# Substitutions in an antibody Fv against a Demequina lutea transcriptional regulator

Target, a Demequina lutea transcriptional regulator (possibly one domain of it): MGILTVTHQARRADFTYLRDALGLTAGNLSQHLTVLEDAGLITVEKGYEGKRARTWVQLTRDGKQALRDEIATLKSLIGTIDGA

Starting Fv: VH: QVQLQQSDAELVKPGASVKISCKASGYTFTDFKIHWAKQKPEQGLEWIGYIIPRSGDTKYNEKFKGKATLTADKSSSTAYMQLNSLTSEDSAVYFCKRNGRDHWGQGTTLTVSS VL: DIQMTQSPASLSVSVGETVTITCRASENIGIELAWYQQKQGKSPQLLVYAVSRRMDGVPSRFSGSGSGTQYSLKINSLQSEDFGSYYCQHVDEDHRTFGGGTRLEIK

Modelled complex:
């Protein structure tokens, strides 16, 4: 999942950064963040940097586990194909 | 381990108010929203609203504006829902919930009887 | 607010059968759909988020699909532990709307 990966690499990712890095519209990214937050995979913090409103995203413990499991599954599939 | 412990069942008269508590443990209380839901016997679930414990910000289902008031006490890691002007239509089981698969309170049964 | 129309209201089926529960949204909700399971006397549990993503520990016999306004949850090879009630839910940033529920009874 692209959002989990980019957020993990950044440790803490801003909404604008995620939107630009993933090539998503603001609405599409907002929908993804909402469903990920509801599932407990990320936390979303709204605040300010100076006068500018900022939205910050971080993986939860469950989010990090979900990302690790997904990566492990993909590596196993790639290894099976290559080893064949 | 995440736990949400709700207050005991309530039996109240019409016109009264009640305050249901939801004490959180096993995680950082201020990192997650707390949602509340209503479930009547033989009916489905209705979402009431949520509170953001860090800021106290709330959002409500329009049906419950004026009926429900959500608060949170960060020092005790406890969320509260107050229900006002009770009628028999408010008799239900009420749940608090944190985001995730299994992070629901056990439910609090409210019975409003004349 | 978005309305969620869930069908059927109840089903009586045998172990091993395949069931499909549907949910219609009053407008396009994209990926903003979740499925919950509630066993009698228990709190609901989230099974599927973002239409088709299973929560950790949810068996692969559960699959979600759909887009726009039409969504479904399919349970292949029903097991005895799968009976209970199922709810779809629209998951918006500021609101949640449950479907009316489907009671799944083992024949």
């Amino acid at each position: 999942m692209g959002i989990l990966t980019v957020t993990h690499q950044a440790r803490r990712a801003d909404f604008t950064y995620l939107r630009d890095a993933l090539g998503l519209t603001a609405g599409n990214l907002s929908q993804h963040l909402t469903v990920l937050e509801d599932a407990g995979l990320i936390t979303v913090e709204k605040g300010y940097e100076g006068k500018r409103a900022r939205t910050w995203v971080q993986l939860t413990r469950d989010g990090k586990q979900a990302l690790r499991d997904e990566i492990a599954t993909l590596k196993s599939l790639i290894g099976t194909i290559d080893g064949a | 381990q995440v736990q949400l412990q709700q207050s005991d069942a309530e039996l109240v008269k019409p016109g009264a108010s009640v305050k249901i508590s939801c004490k959180a443990s096993g995680y950082t209380f201020t990192d997650f929203k707390i949602h509340w839901a209503k479930q009547k016997p033989e009916q489905g679930l209705e979402w009431i609203g949520y509170i953001i414990p860090r800021s106290g910000d709330t959002k409500y289902n329009e049906k419950f504006k004026g009926k429900a008031t959500l608060t949170a006490d960060k020092s005790s890691s406890t969320a509260y829902m107050q229900l006002n002007s009770l009628t028999s239509e408010d008799s239900a089981v009420y749940f608090c919930k944190r985001n995730g698969r299994d992070h629901w309170g056990q439910g609090t049964t409210l019975t409003v009887s004349s | 607010d978005i309305q969620m129309t869930q069908s059927p209201a109840s089903l009586s089926v045998s172990v091993g059968e395949t069931v499909t529960i549907t949910c219609r949204a009053s407008e396009n909700i994209g990926i903003e759909l979740a499925w919950y399971q509630q066993k009698q006397g228990k709190s609901p549990q989230l099974l599927v988020y973002a239409v088709s993503r299973r929560m950790d520990g949810v068996p692969s016999r559960f699959s979600g699909s759909g887009s726009g306004t039409q969504y479904s949850l399919k349970i292949n090879s029903l097991q005895s532990e799968d009976f209970g009630s199922y709810y779809c839910q629209h998951v918006d940033e500021d609101h949640r709307t449950f479907g009316g529920g489907t009671r799944l009874e083992i024949k």

HC and LC mark the antibody's heavy and light chain residues, numbered sequentially along each chain. Every structure and binding effect described here was computed, not measured.

The site centered on a target helix carrying Gln31, His32, Val35, Glu37, Asp38 and Ala39. HC Lys33 and LC Arg96 formed salt bridges with target Glu37 and Asp38, respectively, while HC Asn99 and Gly100 hydrogen-bonded to the backbone there. The light chain covered the target's nonpolar Val35, Ala39 and Leu41. Each step was made from and compared with the reference, the best design so far, initially the starting Fv.

## Step 1: LC Gly30Pro and LC Gln89Phe

LC Gly30Pro with LC Gln89Phe was predicted to destabilize the complex severely. The original residues had only grazed target Gln31 and Asp38, respectively. Proline restricts the backbone and phenylalanine adds bulk, so either might have distorted a loop, but no reliable pose emerged to show this.

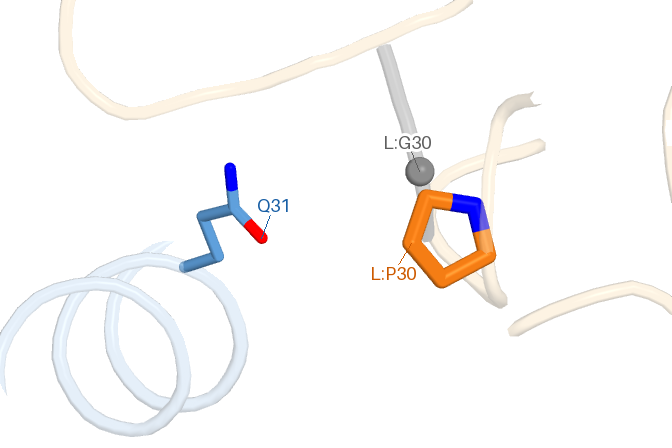
LC Gly30Pro beside target Gln31, with the old residue in gray, the new one in orange and the target in blue. Throughout, dashed lines are the polar contacts of just the one model drawn; the text follows the consensus of the predictions, so the two can differ.

## Step 2: HC Phe32Asn and LC Ile31Leu

With HC Phe32Asn and LC Ile31Leu, computed binding went down sharply. The phenylalanine had rested on target Thr43 and Thr60, and the isoleucine on target Gln31 and His32. The variant could not be placed confidently, so lost packing was only a plausible cause.

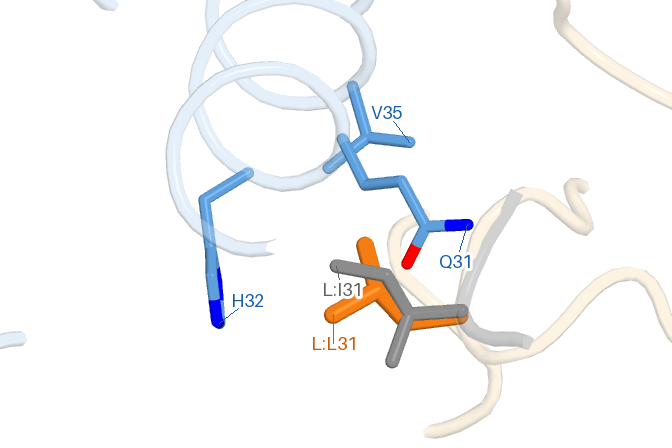
LC Ile31Leu with target Gln31, His32 and Val35.

## Step 3: HC Phe32His and LC Glu32Leu

HC Phe32His plus LC Glu32Leu was computed to be favorable, and both entered the reference. The histidine only brushed target Thr43 and Thr60, while the leucine lay against target Gln31 as the glutamate had. Removing a charge near a partly nonpolar surface may have outweighed the looser heavy chain packing.

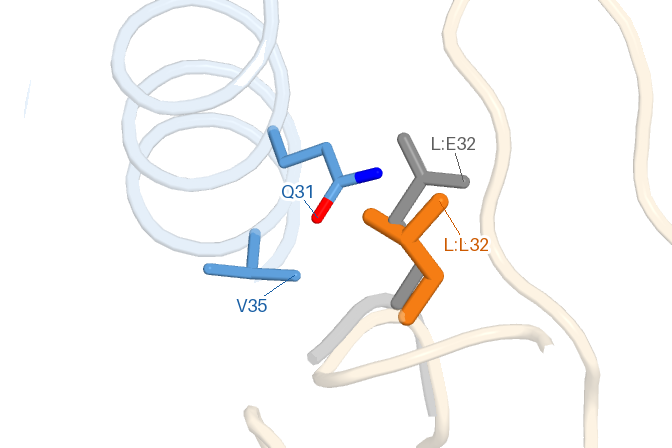
LC Glu32Leu near target Gln31 and Val35.

## Step 4: HC His32Tyr and LC Leu32Phe

HC His32Tyr and LC Leu32Phe together were expected to reduce affinity greatly. Both enlarged side chains at the interface, the first by target Thr43 and Thr60, the second by target Gln31. Crowding was possible, but there was no trustworthy pose to inspect.

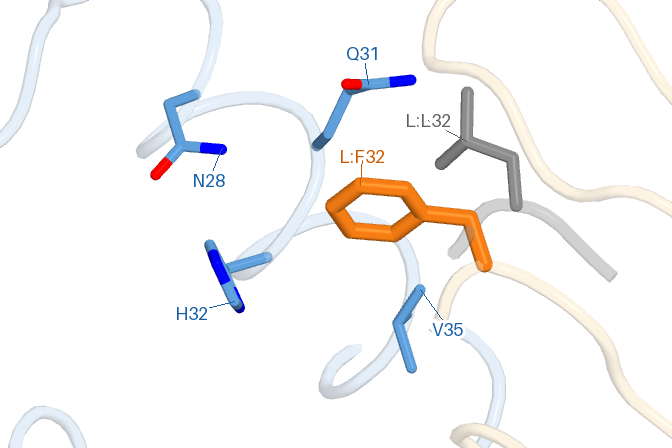
LC Leu32Phe with target Asn28, Gln31, His32 and Val35.

## Step 5: LC Tyr49Gly and LC Ala50Gln

The pair LC Tyr49Gly and LC Ala50Gln was computed to be highly unfavorable. It removed the ring covering target Ala39 and Leu41 and put a longer, polar side chain where alanine had met target Val35. Neither seemed suited to a hydrophobic patch, though the new arrangement remained uncertain.

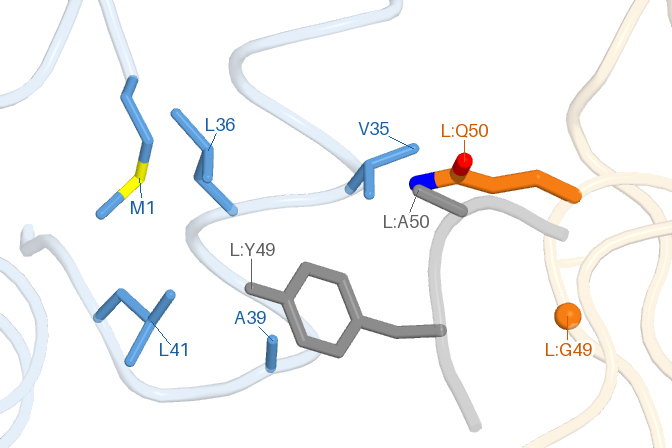
LC Tyr49Gly and LC Ala50Gln near target Val35, Leu36, Ala39 and Leu41.

## Step 6: HC Arg54Tyr and LC Tyr49Trp

After HC Arg54Tyr and LC Tyr49Trp, computed binding fell steeply. The arginine's salt bridge to target Glu45 vanished. The tryptophan kept target Ala39 and Leu41 and added Val35 and Leu36, but LC Leu46 and Met55 came off target Ala39. The lost charge pair, the disturbed neighbors or both could have been responsible.

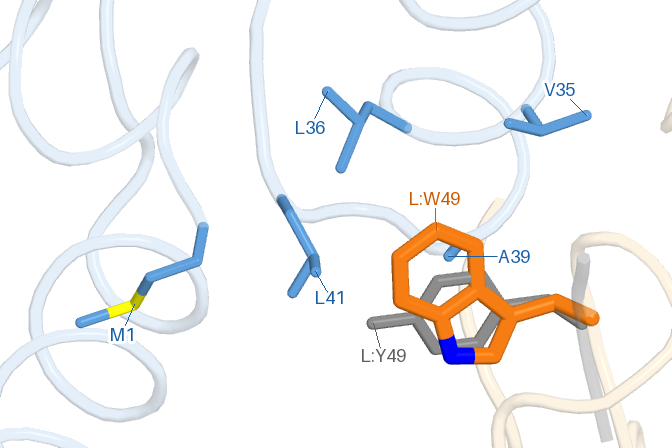
LC Tyr49Trp with target Val35, Leu36, Ala39 and Leu41.

## Step 7: LC Ile31Phe and LC Arg53Lys

LC Ile31Phe with LC Arg53Lys was predicted to stabilize the complex, and both were carried forward. Phenylalanine covered target Gln31, His32 and Val35, as the reference's isoleucine had, perhaps more fully with its broad ring. Lysine gave up the arginine's salt bridge to target Glu70.

Elsewhere, LC Tyr49 replaced LC Ala50 against target Val35, HC Lys33 settled against target Glu37, and LC Glu93 gained a hydrogen bond to target Ser30. LC Val91 drew back from target Asp38.

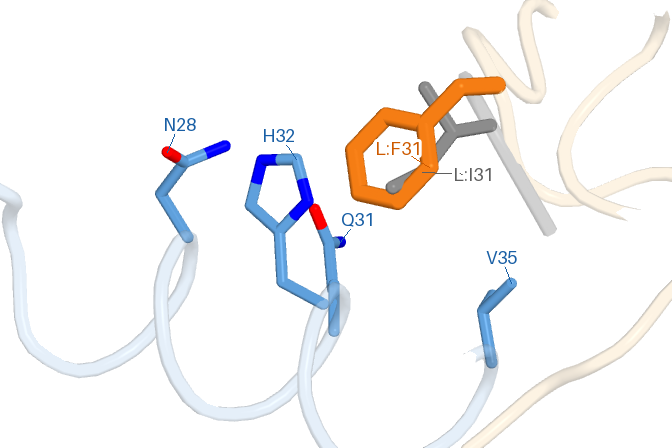
LC Ile31Phe beside target Asn28, Gln31, His32 and Val35.

## Step 8: HC Asp31Ser and LC Phe31Leu

Combining HC Asp31Ser and LC Phe31Leu was expected to reduce affinity. Serine, like aspartate, only skimmed target Thr43. Leucine held target His32 but lost Gln31 and Val35, and the surrounding rearrangements of step 7 reversed, suggesting that the ring had supported them.

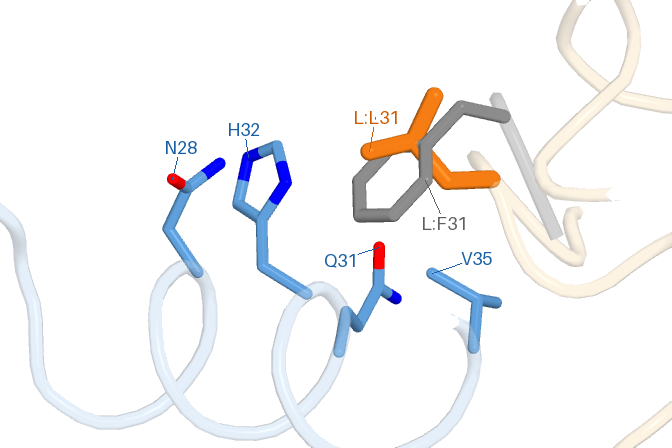
LC Phe31Leu with target Asn28, Gln31, His32 and Val35.

## Step 9: HC Arg54Tyr and LC Leu32Phe

HC Arg54Tyr alongside LC Leu32Phe sent computed binding far down. The salt bridge to target Glu45 was lost again. LC Phe32 reached beyond target Gln31 to His32 and Val35, while LC Phe31 lost target Gln31 and Val35, as though the adjacent rings competed for one surface.

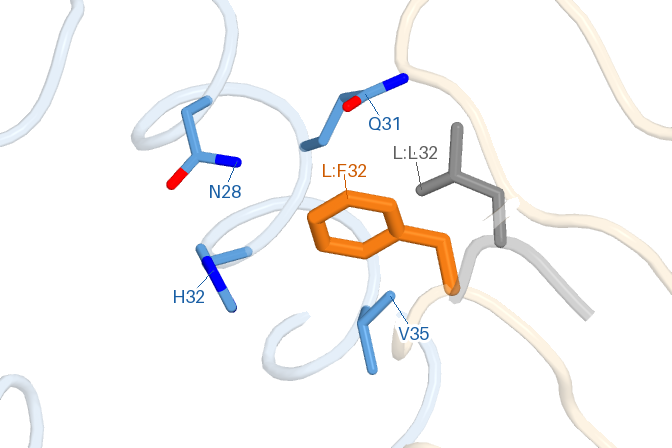
LC Leu32Phe near target Asn28, Gln31, His32 and Val35.

## Step 10: LC Phe31Ile and LC Glu93Asp

LC Phe31Ile and LC Glu93Asp were computed to be unfavorable together. Isoleucine kept target Gln31 and His32 but not Val35. Aspartate, one methylene shorter than glutamate, apparently could not reach target Ser30 and only grazed Thr34.

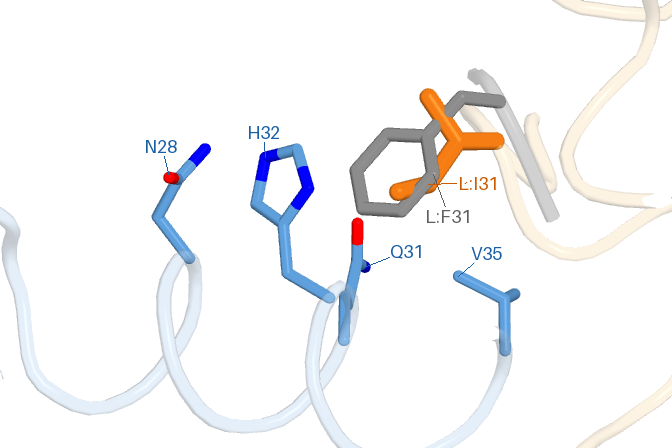
LC Phe31Ile beside target Asn28, Gln31, His32 and Val35.

## Step 11: LC Phe31His and LC Glu93Ser

With LC Phe31His and LC Glu93Ser, computed binding went down. Histidine stayed on target Gln31 and His32 and hydrogen-bonded to the latter, but left Val35. Serine lost the bond to target Ser30. The new polar contact seemingly did not repay these losses.

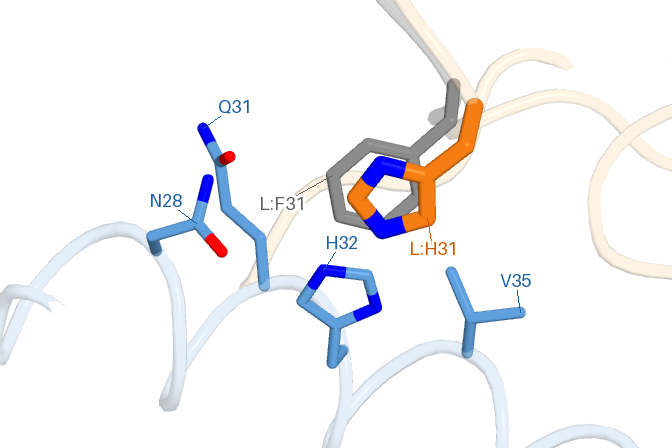
LC Phe31His with target Asn28, Gln31, His32 and Val35.

## Step 12: LC Phe31Tyr and LC Met55Val

LC Phe31Tyr plus LC Met55Val was predicted to destabilize the complex strongly. Tyrosine traded packing against target Gln31 for a hydrogen bond to His32, and the shorter valine scarcely reached target Ala39. The Fv shifted, breaking the salt bridges from HC Lys33 and Arg54 to target Glu37 and Glu45, which probably contributed.

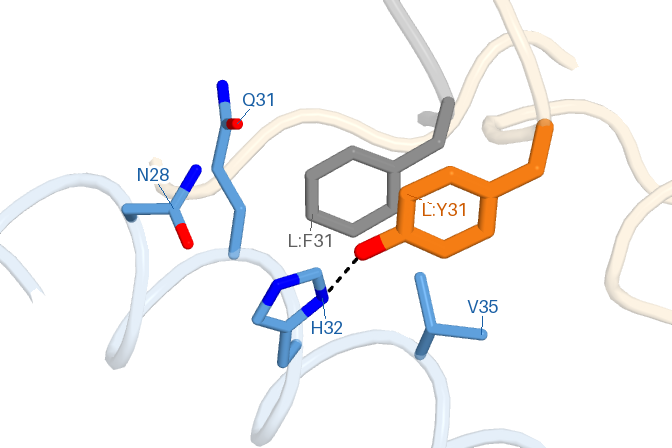
LC Phe31Tyr near target Asn28, Gln31, His32 and Val35.

## Step 13: LC Tyr49Phe and LC Arg96Phe

Pairing LC Tyr49Phe with LC Arg96Phe was expected to reduce affinity drastically. The first removed only a hydroxyl from the ring over target Val35, Ala39 and Leu41, whereas the second removed the charged partner of target Asp38. The latter seemed the likelier cause, but without a dependable pose this was conjecture.

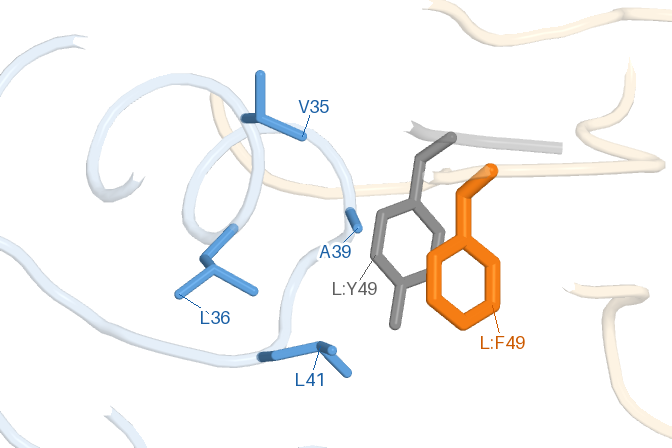
LC Tyr49Phe, overlaid on the earlier design's pose, with target Val35, Leu36, Ala39 and Leu41.

## Step 14: LC Phe31Tyr and LC Glu93His

LC Phe31Tyr with LC Glu93His was computed to be very unfavorable. Tyrosine retained the ring's packing and added hydrogen bonds to target His32 and the Asn28 backbone, while histidine lost the bond to target Ser30. These contacts did not explain so large a drop, though burying a hydroxyl can be costly.

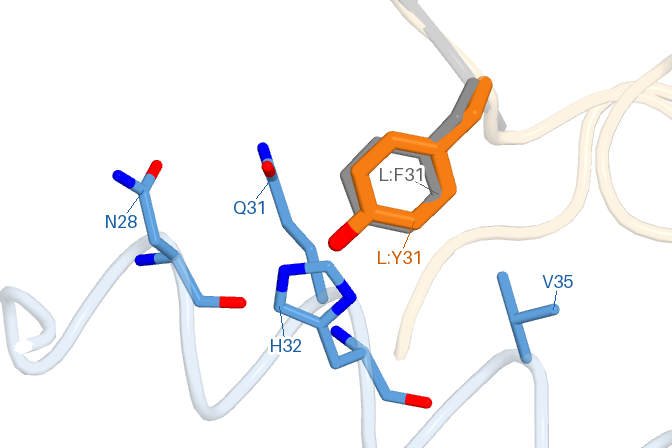
LC Phe31Tyr beside target Asn28, Gln31, His32 and Val35.

## Step 15: LC Tyr49Leu and LC Ala50Tyr

Under LC Tyr49Leu and LC Ala50Tyr, computed binding dropped heavily, and no convincing pose was found. The ring over target Val35, Ala39 and Leu41 was gone, and a new one at the neighboring position may have had too little room.

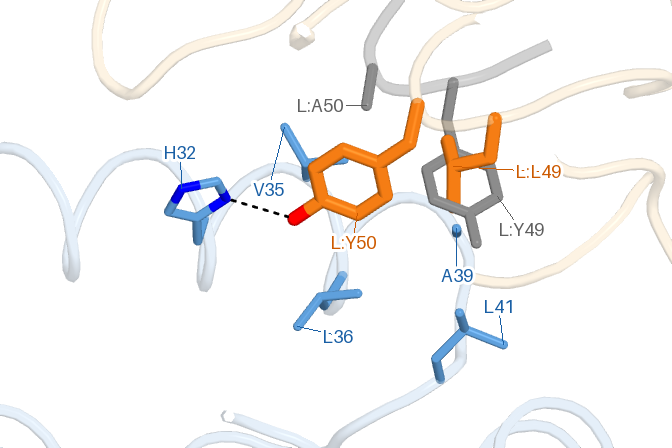
LC Tyr49Leu and LC Ala50Tyr with target His32, Val35, Leu36, Ala39 and Leu41.

## Step 16: HC His32Phe and LC Asp92Asn

HC His32Phe and LC Asp92Asn were expected to enhance affinity, and both joined the reference. The restored phenylalanine sat against target Thr43 and Thr60, plausibly suiting their methyl groups better than histidine. Asparagine, like aspartate, hardly met target Thr34, although shedding a negative charge near an acidic site might also have helped.

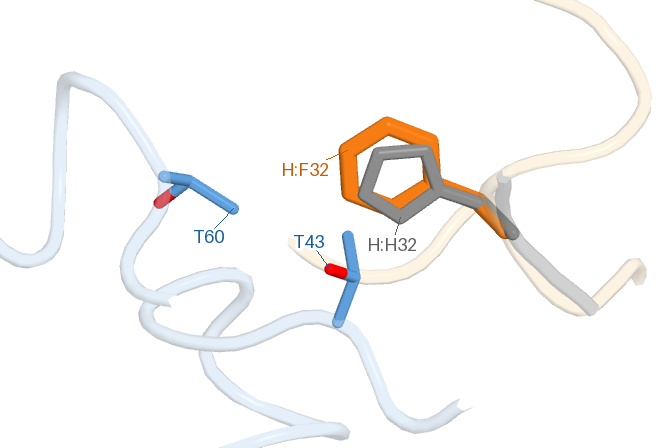
HC His32Phe near target Thr43 and Thr60.

## Step 17: HC Lys33Tyr and LC Phe31Asn

Together, HC Lys33Tyr and LC Phe31Asn were predicted to destabilize the complex greatly. Tyrosine still lay against target Glu37 but offered a neutral hydrogen bond in place of a salt bridge. Asparagine made no lasting contact where the ring had covered target Gln31, His32 and Val35. Either loss could have mattered.

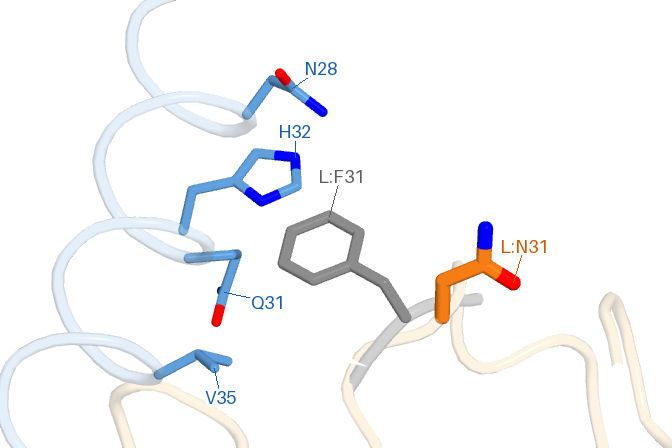
LC Phe31Asn with target Asn28, Gln31, His32 and Val35.

## Step 18: LC Asp94Asn and LC His95Asn

LC Asp94Asn and LC His95Asn left computed binding essentially unchanged, and neither was kept. Consistent with that, neither position engaged the target steadily before or after.

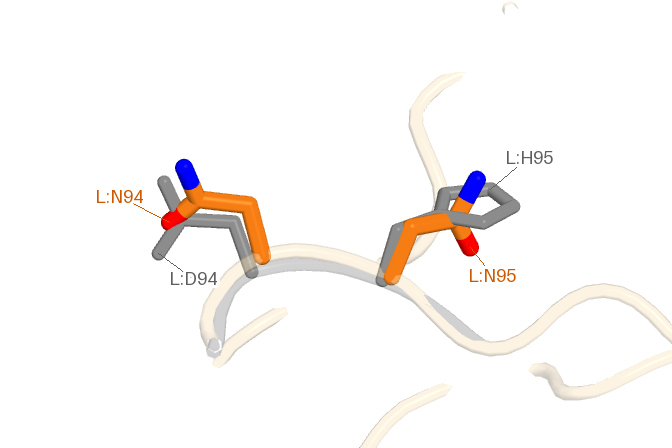
LC Asp94Asn and LC His95Asn, with no target residue close enough to draw.

## The resulting design

The best design came from step 16, and its computed binding was far above that of the start, with moderate confidence in the modelled interface. It carried LC Ile31Phe, Glu32Leu, Arg53Lys and Asp92Asn, with the heavy chain back at its original sequence.

Final Fv: VH: QVQLQQSDAELVKPGASVKISCKASGYTFTDFKIHWAKQKPEQGLEWIGYIIPRSGDTKYNEKFKGKATLTADKSSSTAYMQLNSLTSEDSAVYFCKRNGRDHWGQGTTLTVSS VL: DIQMTQSPASLSVSVGETVTITCRASENIGFLLAWYQQKQGKSPQLLVYAVSKRMDGVPSRFSGSGSGTQYSLKINSLQSEDFGSYYCQHVNEDHRTFGGGTRLEIK

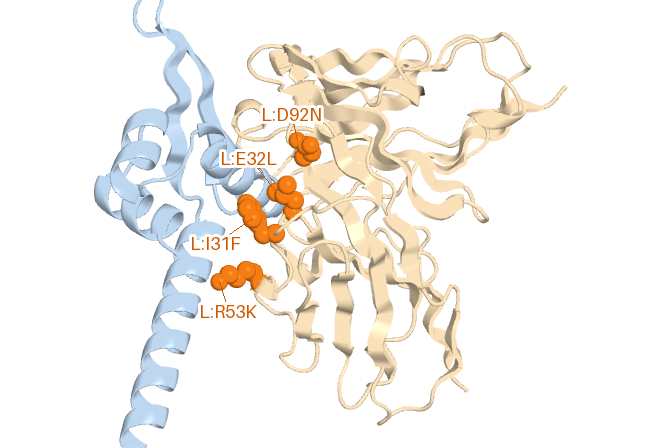
The whole final complex, with the target in pale blue, the Fv in pale orange and side chains that differ from the start as orange spheres.

## What this target wants from a binder

Because substitutions always came in pairs, preferences at single positions remain inferences. The predictions favored nonpolar packing around target Gln31, His32 and Val35, with phenylalanine at LC 31 and the smaller leucine at LC 32. They also favored keeping LC Leu46, Tyr49 and Met55 around target Ala39, and HC Phe32 on target Thr43 and Thr60.

On the polar side, they favored positive charges at HC Lys33, LC Arg96 and probably HC Arg54, facing target Glu37, Asp38 and Glu45, plus LC Glu93 reaching target Ser30. The backbone hydrogen bonds from HC Asn99 and Gly100 persisted but were never probed, while the salt bridge to target Glu70 appeared dispensable.

The predictions disfavored designs that swapped those three positive residues for aromatics, put smaller or more polar side chains in place of LC Phe31, added bulk at LC 32 or 50, or replaced LC Tyr49. Extra hydrogen bonds to target His32 never came with better computed binding.